A binder for this site on a bacterial NIPSNAP domain-containing protein has to solve two chemical problems together. The surface, built from helices, strands and loops, mixes greasy side chains with charged and polar ones, so a partner must cover the former without stripping the latter of water and offering nothing in return.

The target's sequence is: MKRKMYATVRRYEGVLDPEDAAKKVDKIFVPLVSALPGFVEYYWISLGGGSMMSITIFKTLSDAVVANEKSRTWVNEHMNLGLAPSIRIEAGQIVAYKGT

The binder is a nanobody, and it starts as: QVQLQESGGGLVQAGGSLRLSCAASGTSYRIDIMGWYRQAPGKERELVAGILRDGSADYADSVKSRFTISRDNAKNTVYLQMNSLKPEDTAVYYCAAQIFYPRDAKYWGQGTQVTVSS

A model of the two together, with the target as the first chain:
């Protein structure tokens, strides 16, 4: 039975220290977001030249909405990732996929 | 200044129906996610239904099959059709809009009272 899943894609530009950003995402943000209800997967993607992208996948639209609210709060209160705000956010239902 | 205005609340007998509407104004940016929340006295606000721009929707288990969310993107308006209403649906219903660009922000309406009498 195929479950509905929802992806949020964020594009970042102007990341001054991509290696440091990746370390902070991996060690600090990933544990926080992965503990949220409905979490499926998270990717932090290097696009080169200070361009980065994240993909966040949750089981339901409701879980994704709540996760976005909690993630914003956590970044503001507990972690300074030193990242510029994302320049583009898109969200949608995953309508086809295959995992390994 | 983004403004959300709910309408359509009121008093209804159990088993009845209501249709809520919420129009967003004061923005030229696309509204990426719209939704309805509710808060009963003494309870936390809960998500009732959410809808993406393409019409993909999700519902709280307690209202699934009885409530239908829809949106009109040209009017920046979201609707909640509430059928087979129960006394436990009594709450203030709030409209919400998420606008991702240029700043990821969420906006709320003032709320509209729905009262379901037995």
């Amino acid at each position: 039975m195929k479950r509905k899943m929802y992806a949020t894609v964020r594009r970042y530009e102007g990341v001054l220290d991509p290696e440091d950003a990746a370390k902070k995402v991996d060690k600090i943000f990933v544990p926080l977001v992965s503990a949220l209800p409905g979490f499926v997967e998270y990717y932090w993607i290097s696009l080169g030249g200070g361009s980065m992208m994240s993909i966040t996948i949750f089981k339901t639209l409701s879980d994704a909405v709540v996760a976005n609210e909690k993630s914003r709060t956590w970044v503001n209160e507990h972690m300074n990732l030193g990242l510029a705000p994302s320049i583009r956010i898109e969200a949608g239902q995953i309508v086809a996929y295959k995992g390994t | 200044q983004v403004q959300l205005q709910e309408s359509g609340g009121g008093l209804v007998q159990a088993g009845g129906s209501l249709r809520l509407s919420c129009a967003a104004s004061g923005t030229s940016y696309r509204i990426d996610i719209m939704g309805w929340y509710r808060q009963a006295p003494g309870k936390e606000r809960e998500l009732v239904a959410g809808i993406l721009r393409d019409g993909s929707a999700d519902y709280a288990d307690s209202v699934k099959s009885r409530f239908t969310i829809s949106r009109d993107n040209a009017k920046n308006t979201v609707y909640l059709q509430m059928n087979s209403l129960k006394p436990e649906d009594t709450a203030v219903y709030y409209c919400a809009a998420q606008i991702f660009y240029p700043r990821d922000a969420k906006y709320w309406g003032q709320g509209t009272q729905v009262t379901v009498s037995s």

Residues are numbered sequentially along each chain, with no antibody numbering scheme. All structures and effects on binding here are computational predictions, not measurements.

In the starting model, the binder's L52 and D58 in CDR2 lie against target L61, and its I33 in CDR1 rests on target V65. In CDR3, F100 covers target I89 and A91, while D104 and K106 pair with target R72 and E69. Every edit is to the binder, and each variant is compared with the reference, the best design up to that point.

Does Q98→E + K106→V, in CDR3, improve recognition of the target? Yes, predicted recognition improves. Q98 only grazes target N68, whereas E98 packs against it, hydrogen-bonds to it and forms a salt bridge with target R72. V106 gives up the lysine's bridge to target E69. The new bonds plausibly outweigh the lost one, though neither edit is tested alone. Both carry forward into the reference.

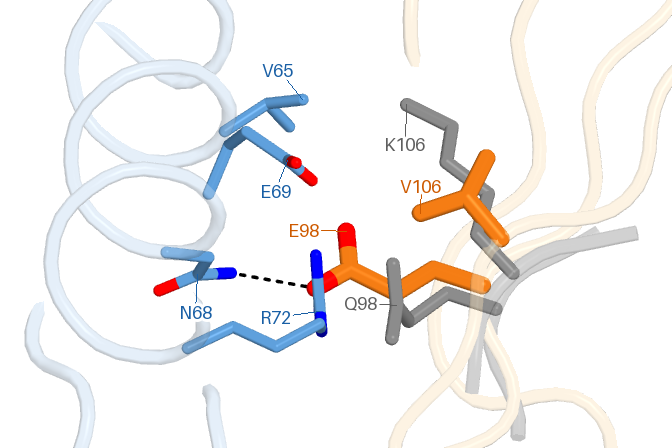
Q98→E + K106→V beside target V65, N68, E69 and R72, with old side chains gray, new ones orange and target residues blue. Each close-up shows one of several predicted models, with close polar atoms joined by dashes; the description keeps to bonds found in a majority of the models.

A colleague wonders whether V106→T binds more poorly than the reference; does it? Yes, its predicted binding is weaker. Threonine has nearly the shape of valine, with a hydroxyl replacing a methyl, and both just brush target R72. The contacts do not explain the loss.

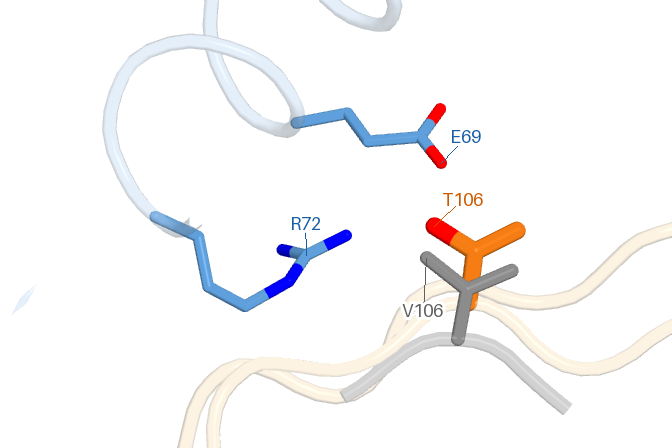
V106→T near target E69 and R72.

What verdict would you give R30→Y + D104→E? Unfavourable; predicted binding falls sharply. In CDR1, R30 loses its salt bridge to target E90, and the tyrosine finds no lasting partner. E104 keeps the bridge to target R72 and adds one to target R10, but lacks the aspartate's backbone hydrogen bond to R72. Either loss could matter, and the extra bridge does not make up for the change.

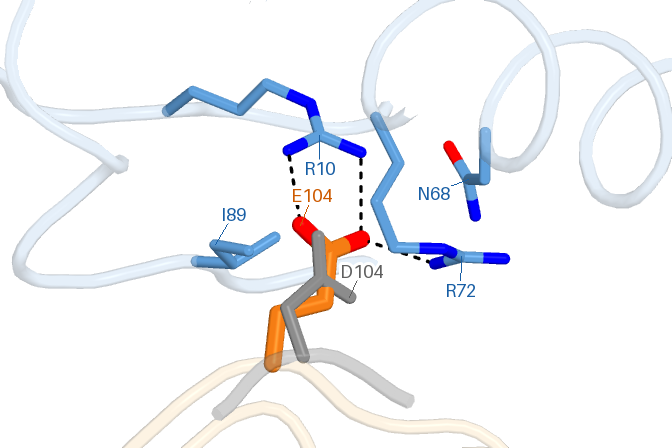
D104→E among target R10, N68, R72 and I89.

Does S56→T + D104→Q improve recognition? No, predicted recognition is much worse. In CDR2, T56 leans on target Y6 in place of serine's hydrogen bond to target Q93. Q104 still lies against target R72 and I89, but a neutral amide cannot form a salt bridge, and the binder shifts position. Losing the charge is a plausible cause, though inseparable here from the edit at 56.

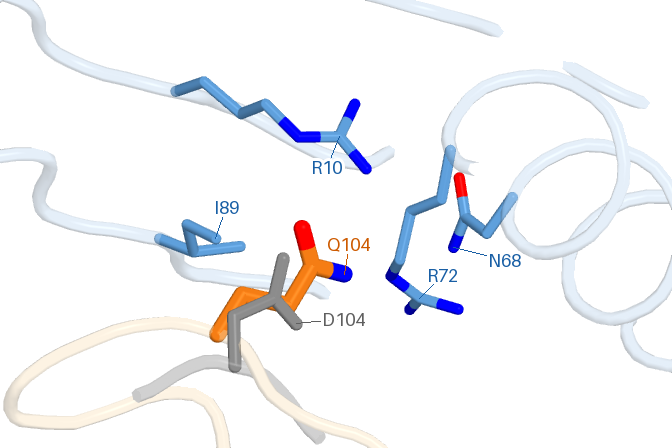
D104→Q with target R10, N68, R72 and I89.

Would you expect L52→I + F100→Y to bind more poorly than the reference, or more strongly? More poorly, the model predicts. L52 reaches target Y6, L61, G92 and Q93, but isoleucine, which branches closer to the backbone, keeps only the first two. Y100 stays on target I89 and A91, leaves target E90 and hydrogen-bonds to target N68. The lost packing may cost more than the new bond repays.

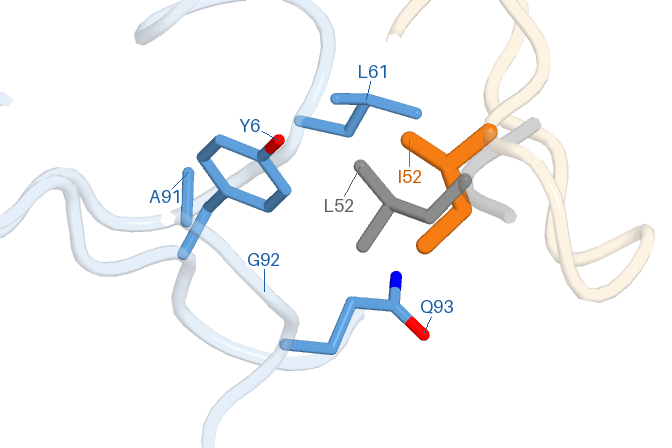
L52→I against target Y6, L61, A91, G92 and Q93.

How would you judge I51→L + F100→I? Unfavourable; predicted binding drops steeply. The model cannot place this variant with confidence, so there are no new contacts to read. I51 in CDR2 hardly meets target L61, while F100 spreads over target I89, E90 and A91. Isoleucine may be a poor substitute for that flat ring, or the edit at 51 may disturb CDR2.

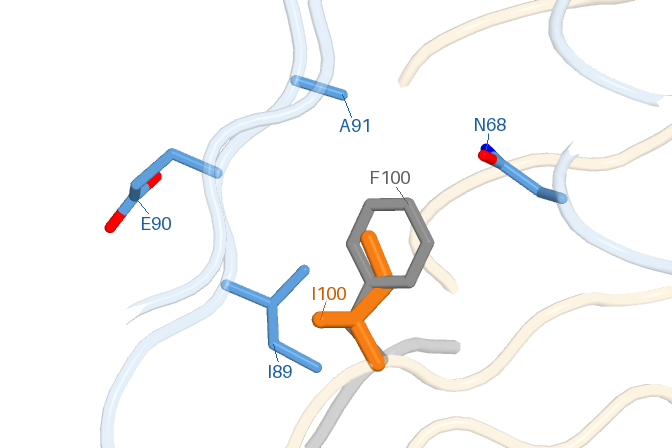
F100→I near target N68, I89, E90 and A91.

Is recognition improved by I33→S + D58→L? No, it is predicted to be far worse. No reliable binding position emerges. In the reference, I33 covers target V65, and D58 lies against target Y6 and L61 while hydrogen-bonding to the L61 backbone. Serine offers little greasy surface and a leucine side chain cannot hydrogen-bond, so each edit could remove something useful.

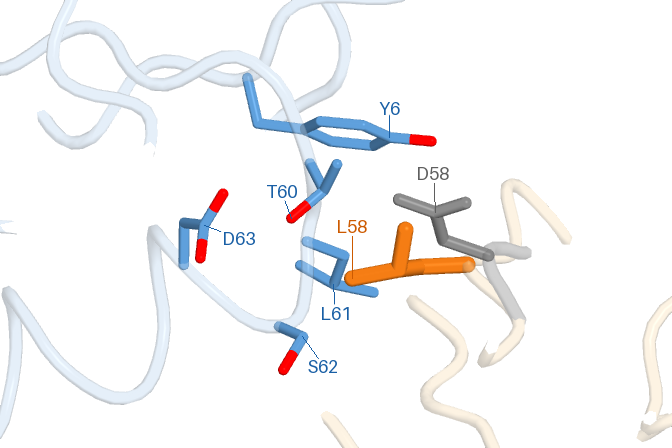
D58→L, laid onto the earlier design's pose, with target Y6, T60, L61, S62 and D63.

My colleague asks whether D58→A + A105→K binds more poorly than the reference; what is your opinion? It does, by a wide predicted margin. Again the placement is uncertain. Alanine lacks the carboxylate that D58 presents to the target's L61 backbone, and lysine puts a positive charge where A105, in CDR3, skims target R72. Both variants lacking D58 fare badly, which suggests it matters, but each has a second edit.

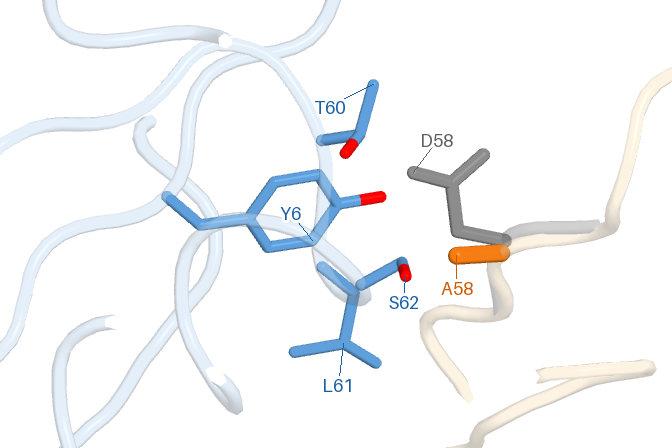
D58→A, laid onto the earlier design's pose, with target Y6, T60, L61 and S62.

What is your verdict on L52→G? Unfavourable; predicted binding goes down. Of the leucine's contacts with target Y6, L61, G92 and Q93, glycine keeps only a faint touch on L61. The binder's D58 finds hydrogen bonds to target T60 and S62, but its A57 loses a backbone bond to target K4. This single edit suggests that the leucine fills useful space.

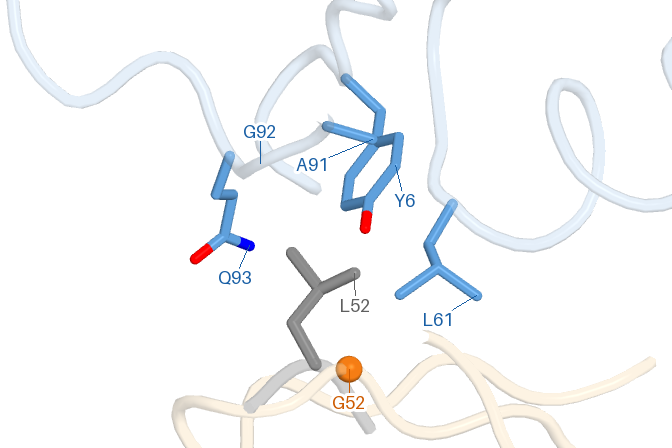
L52→G with target Y6, L61, A91, G92 and Q93.

Does S56→R confer better recognition? Yes, predicted recognition improves. Serine's hydrogen bond to target Q93 disappears, but arginine still lies along Q93 and extends to target V95. No salt bridge appears, so the gain probably comes from the long side chain covering more surface. R56 joins E98 and V106 in the reference.

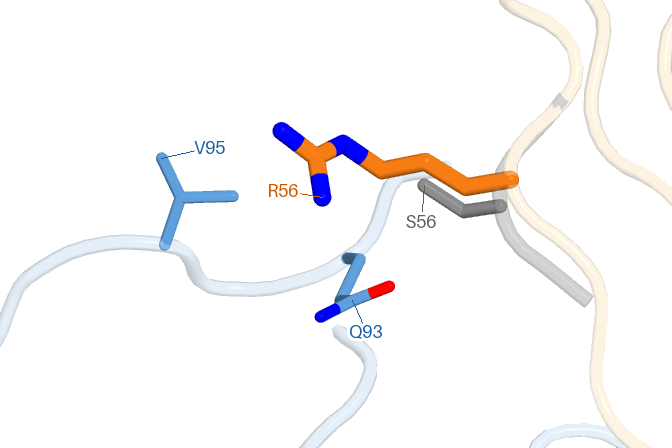
S56→R beside target Q93 and V95.

Does G50→A, in CDR2, bind more poorly than this reference, or more strongly? Much more poorly, by prediction. G50 scarcely reaches target L61, and the added methyl does press against it. But the binder moves: its framework L47 comes onto target V65 and V66, its R30 loses target E90, and its L52 leaves target G92. There seems to be too little room for even a methyl.

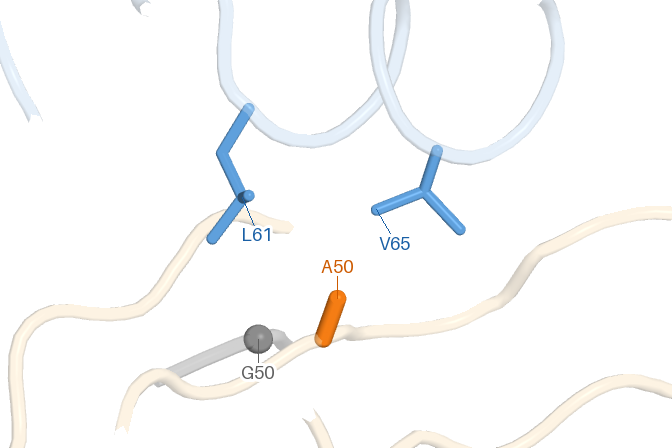
G50→A next to target L61 and V65.

What would you say of G50→Y? Unfavourable; predicted binding falls a long way. The model finds no dependable arrangement for the pair. A large ring where glycine sits close to target L61 fits the same inference of crowding as alanine does.

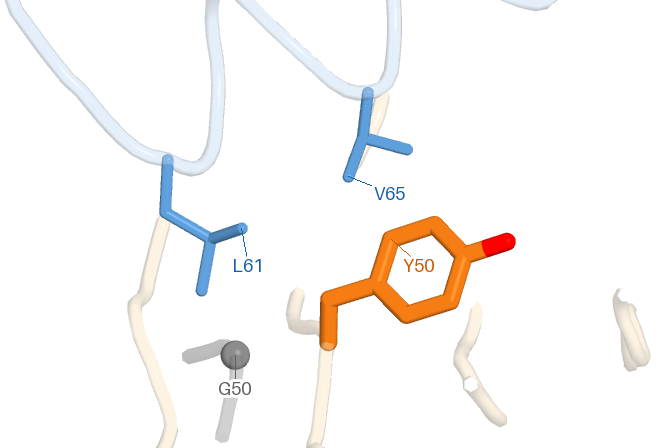
G50→Y next to target L61 and V65.

Does L52→M improve recognition of the target? No, predicted recognition worsens greatly. Methionine keeps target Y6 and L61 but trades target G92 and Q93 for A91, and the binder's D58 comes off Y6. Leucine's particular shape appears to matter, since another greasy side chain cannot stand in. The contacts do not explain why this loss is larger than glycine's against the earlier reference.

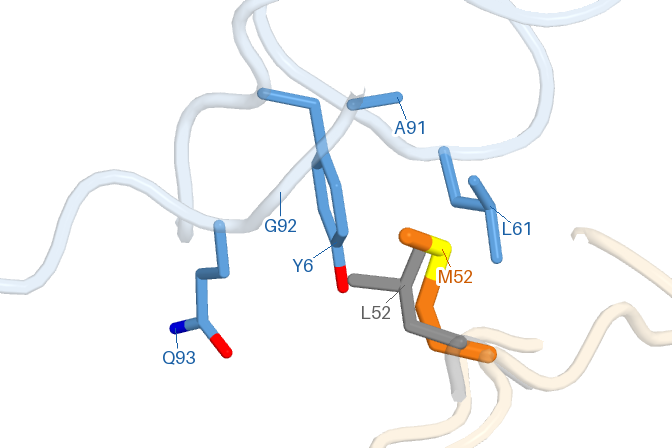
L52→M against target Y6, L61, A91, G92 and Q93.

Is F100→G a poorer binder than the reference, my colleague asks? Yes, it is predicted to be far poorer. The ring's contact with target I89 and A91 is gone, and G100 makes a backbone-to-backbone hydrogen bond with target R88. The binder's I33 and L52 move onto A91, but apparently cannot replace the cover that the ring provides.

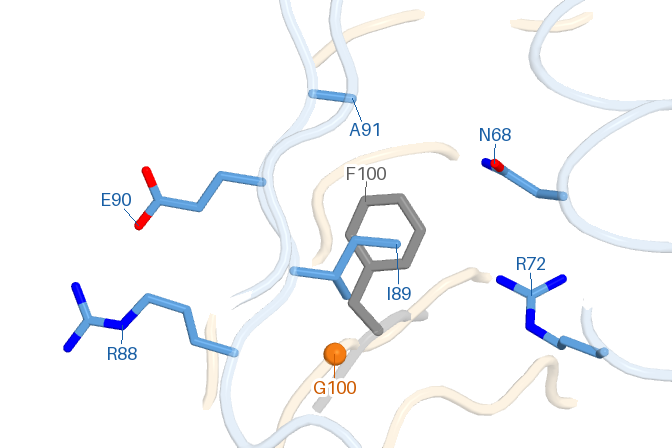
F100→G with target N68, R72, R88, I89, E90 and A91.

What verdict does Y101→L, in CDR3, deserve? Unfavourable; predicted binding declines. Y101 has no persistent contact with the target in the reference, and leucine only skirts target S86, I87 and R88. These contacts leave the result unexplained, though the tyrosine might help shape its loop.

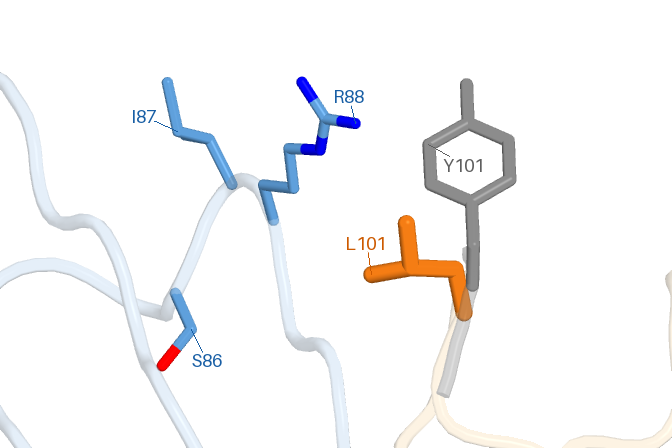
Y101→L near target S86, I87 and R88.

Does L52→I + A105→S give better recognition? No, the prediction is much worse. This variant has no trustworthy modelled position. It replaces the leucine that spans target Y6, L61, G92 and Q93, and adds a hydroxyl at the edge of target R72. The result agrees with the other substitutions at 52, but the serine's share is unknown.

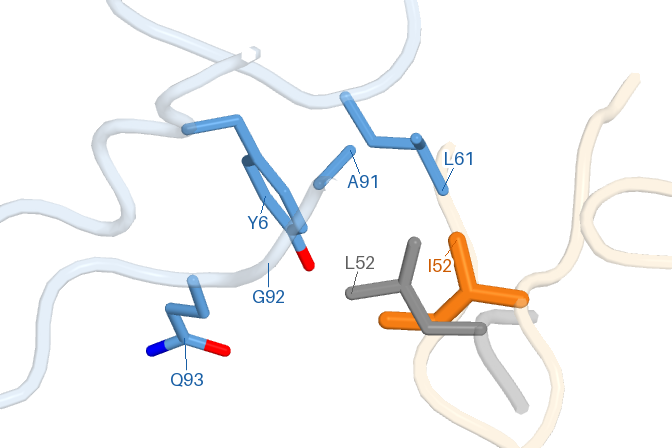
L52→I with target Y6, L61, A91, G92 and Q93.

Would you tell a colleague that R56→I + F100→Y binds more poorly than the reference? Yes, predicted binding is far weaker. The shorter I56 keeps target Q93 but loses V95. Y100 covers target I89 and A91 as phenylalanine does, this time without a bond to target N68. The binder shifts, and its L52 leaves target G92 and Q93; which edit drives this is unclear.

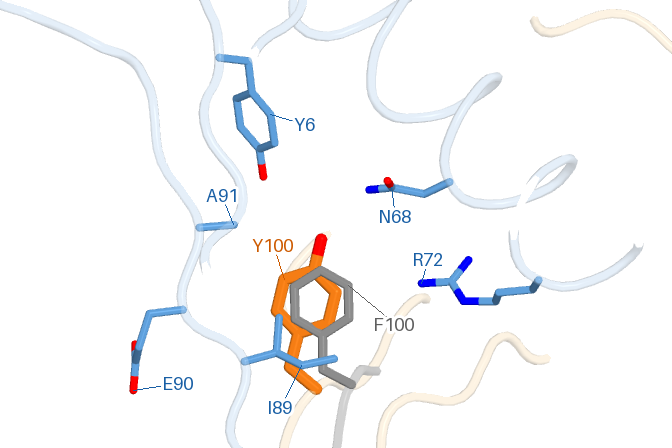
F100→Y among target Y6, N68, R72, I89, E90 and A91.

How do you rate R30→K + R56→S? Unfavourable; predicted binding goes down. K30 keeps the positive charge but fails to hold arginine's salt bridge with target E90. S56 regains its hydrogen bond to target Q93 and loses V95. Undoing the earlier gain at 56 could account for the drop, so the cost of the lysine is uncertain.

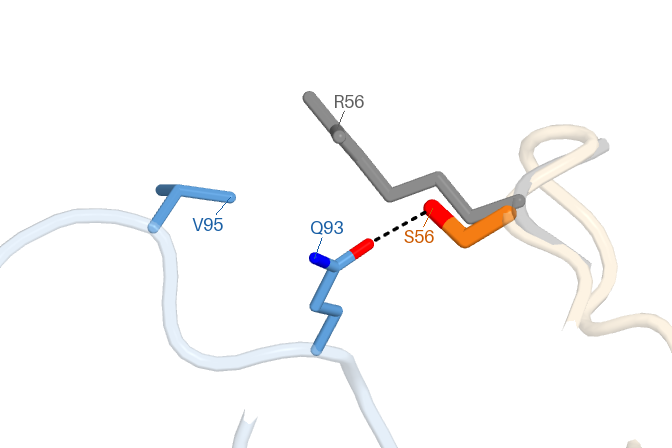
R56→S beside target Q93 and V95.

Does E98→I + V106→R improve recognition? Yes, predicted recognition improves. I98 gives up the glutamate's bonds to target N68 and R72 and settles on target V65, while R106 forms a salt bridge with target E69, which valine only grazes. The binder's D104 takes over hydrogen bonding to N68, and its I33 moves from V65 to target L61. Matching grease to grease and charge to charge plausibly explains the gain, which belongs to the pair. Both edits are kept.

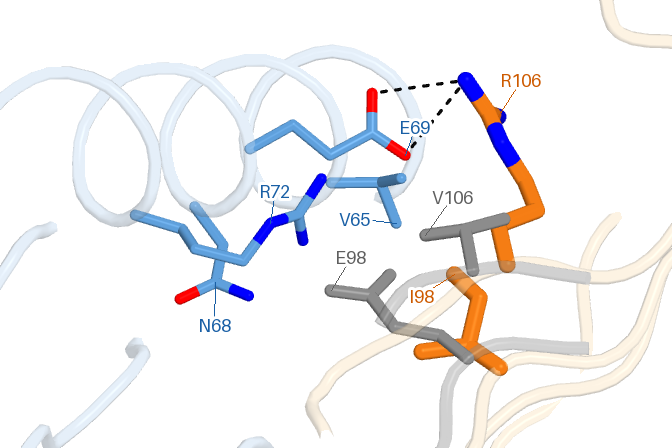
E98→I + V106→R beside target V65, N68, E69 and R72.

That variant is the best overall, with a confidently modelled interface and much better predicted binding than the start. Its net change is S56→R + Q98→I + K106→R.

Its sequence is: QVQLQESGGGLVQAGGSLRLSCAASGTSYRIDIMGWYRQAPGKERELVAGILRDGRADYADSVKSRFTISRDNAKNTVYLQMNSLKPEDTAVYYCAAIIFYPRDARYWGQGTQVTVSS

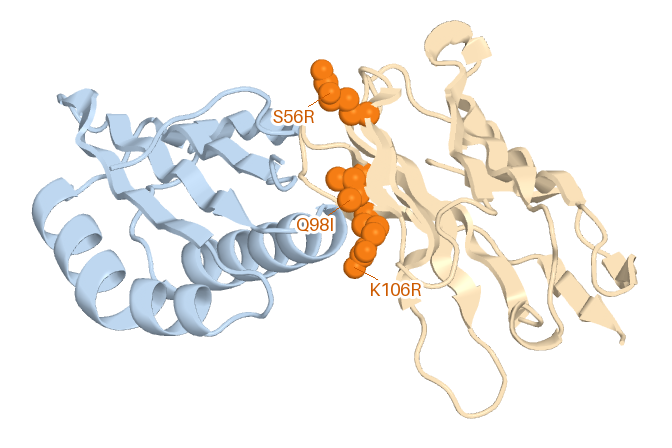
The whole final complex, with the target pale blue, the binder pale orange and side chains that differ from the start as orange spheres.

For this target, the predictions favour closely fitted greasy contacts supported by complementary charges. Single edits give the clearest guidance: the binder does best with leucine at 52 across target Y6, L61, G92 and Q93, phenylalanine at 100 over target I89 and A91, glycine at 50 beside target L61, and a long arginine at 56 reaching target V95. Tyrosine is also preferred to leucine at 101, where it ends up against target R88.

Paired edits support, less directly, isoleucine at 98 on target V65 together with arginine at 106 facing target E69. They also favour keeping the binder's I33 near target L61, its R30 opposite target E90, its D58 at the target's L61 backbone, and its D104 among target R10, N68 and R72. The predictions argue against adding bulk at 50, removing the ring at 100, assuming that a similar side chain will do at 52, or accepting a new contact at the price of dislodging established ones.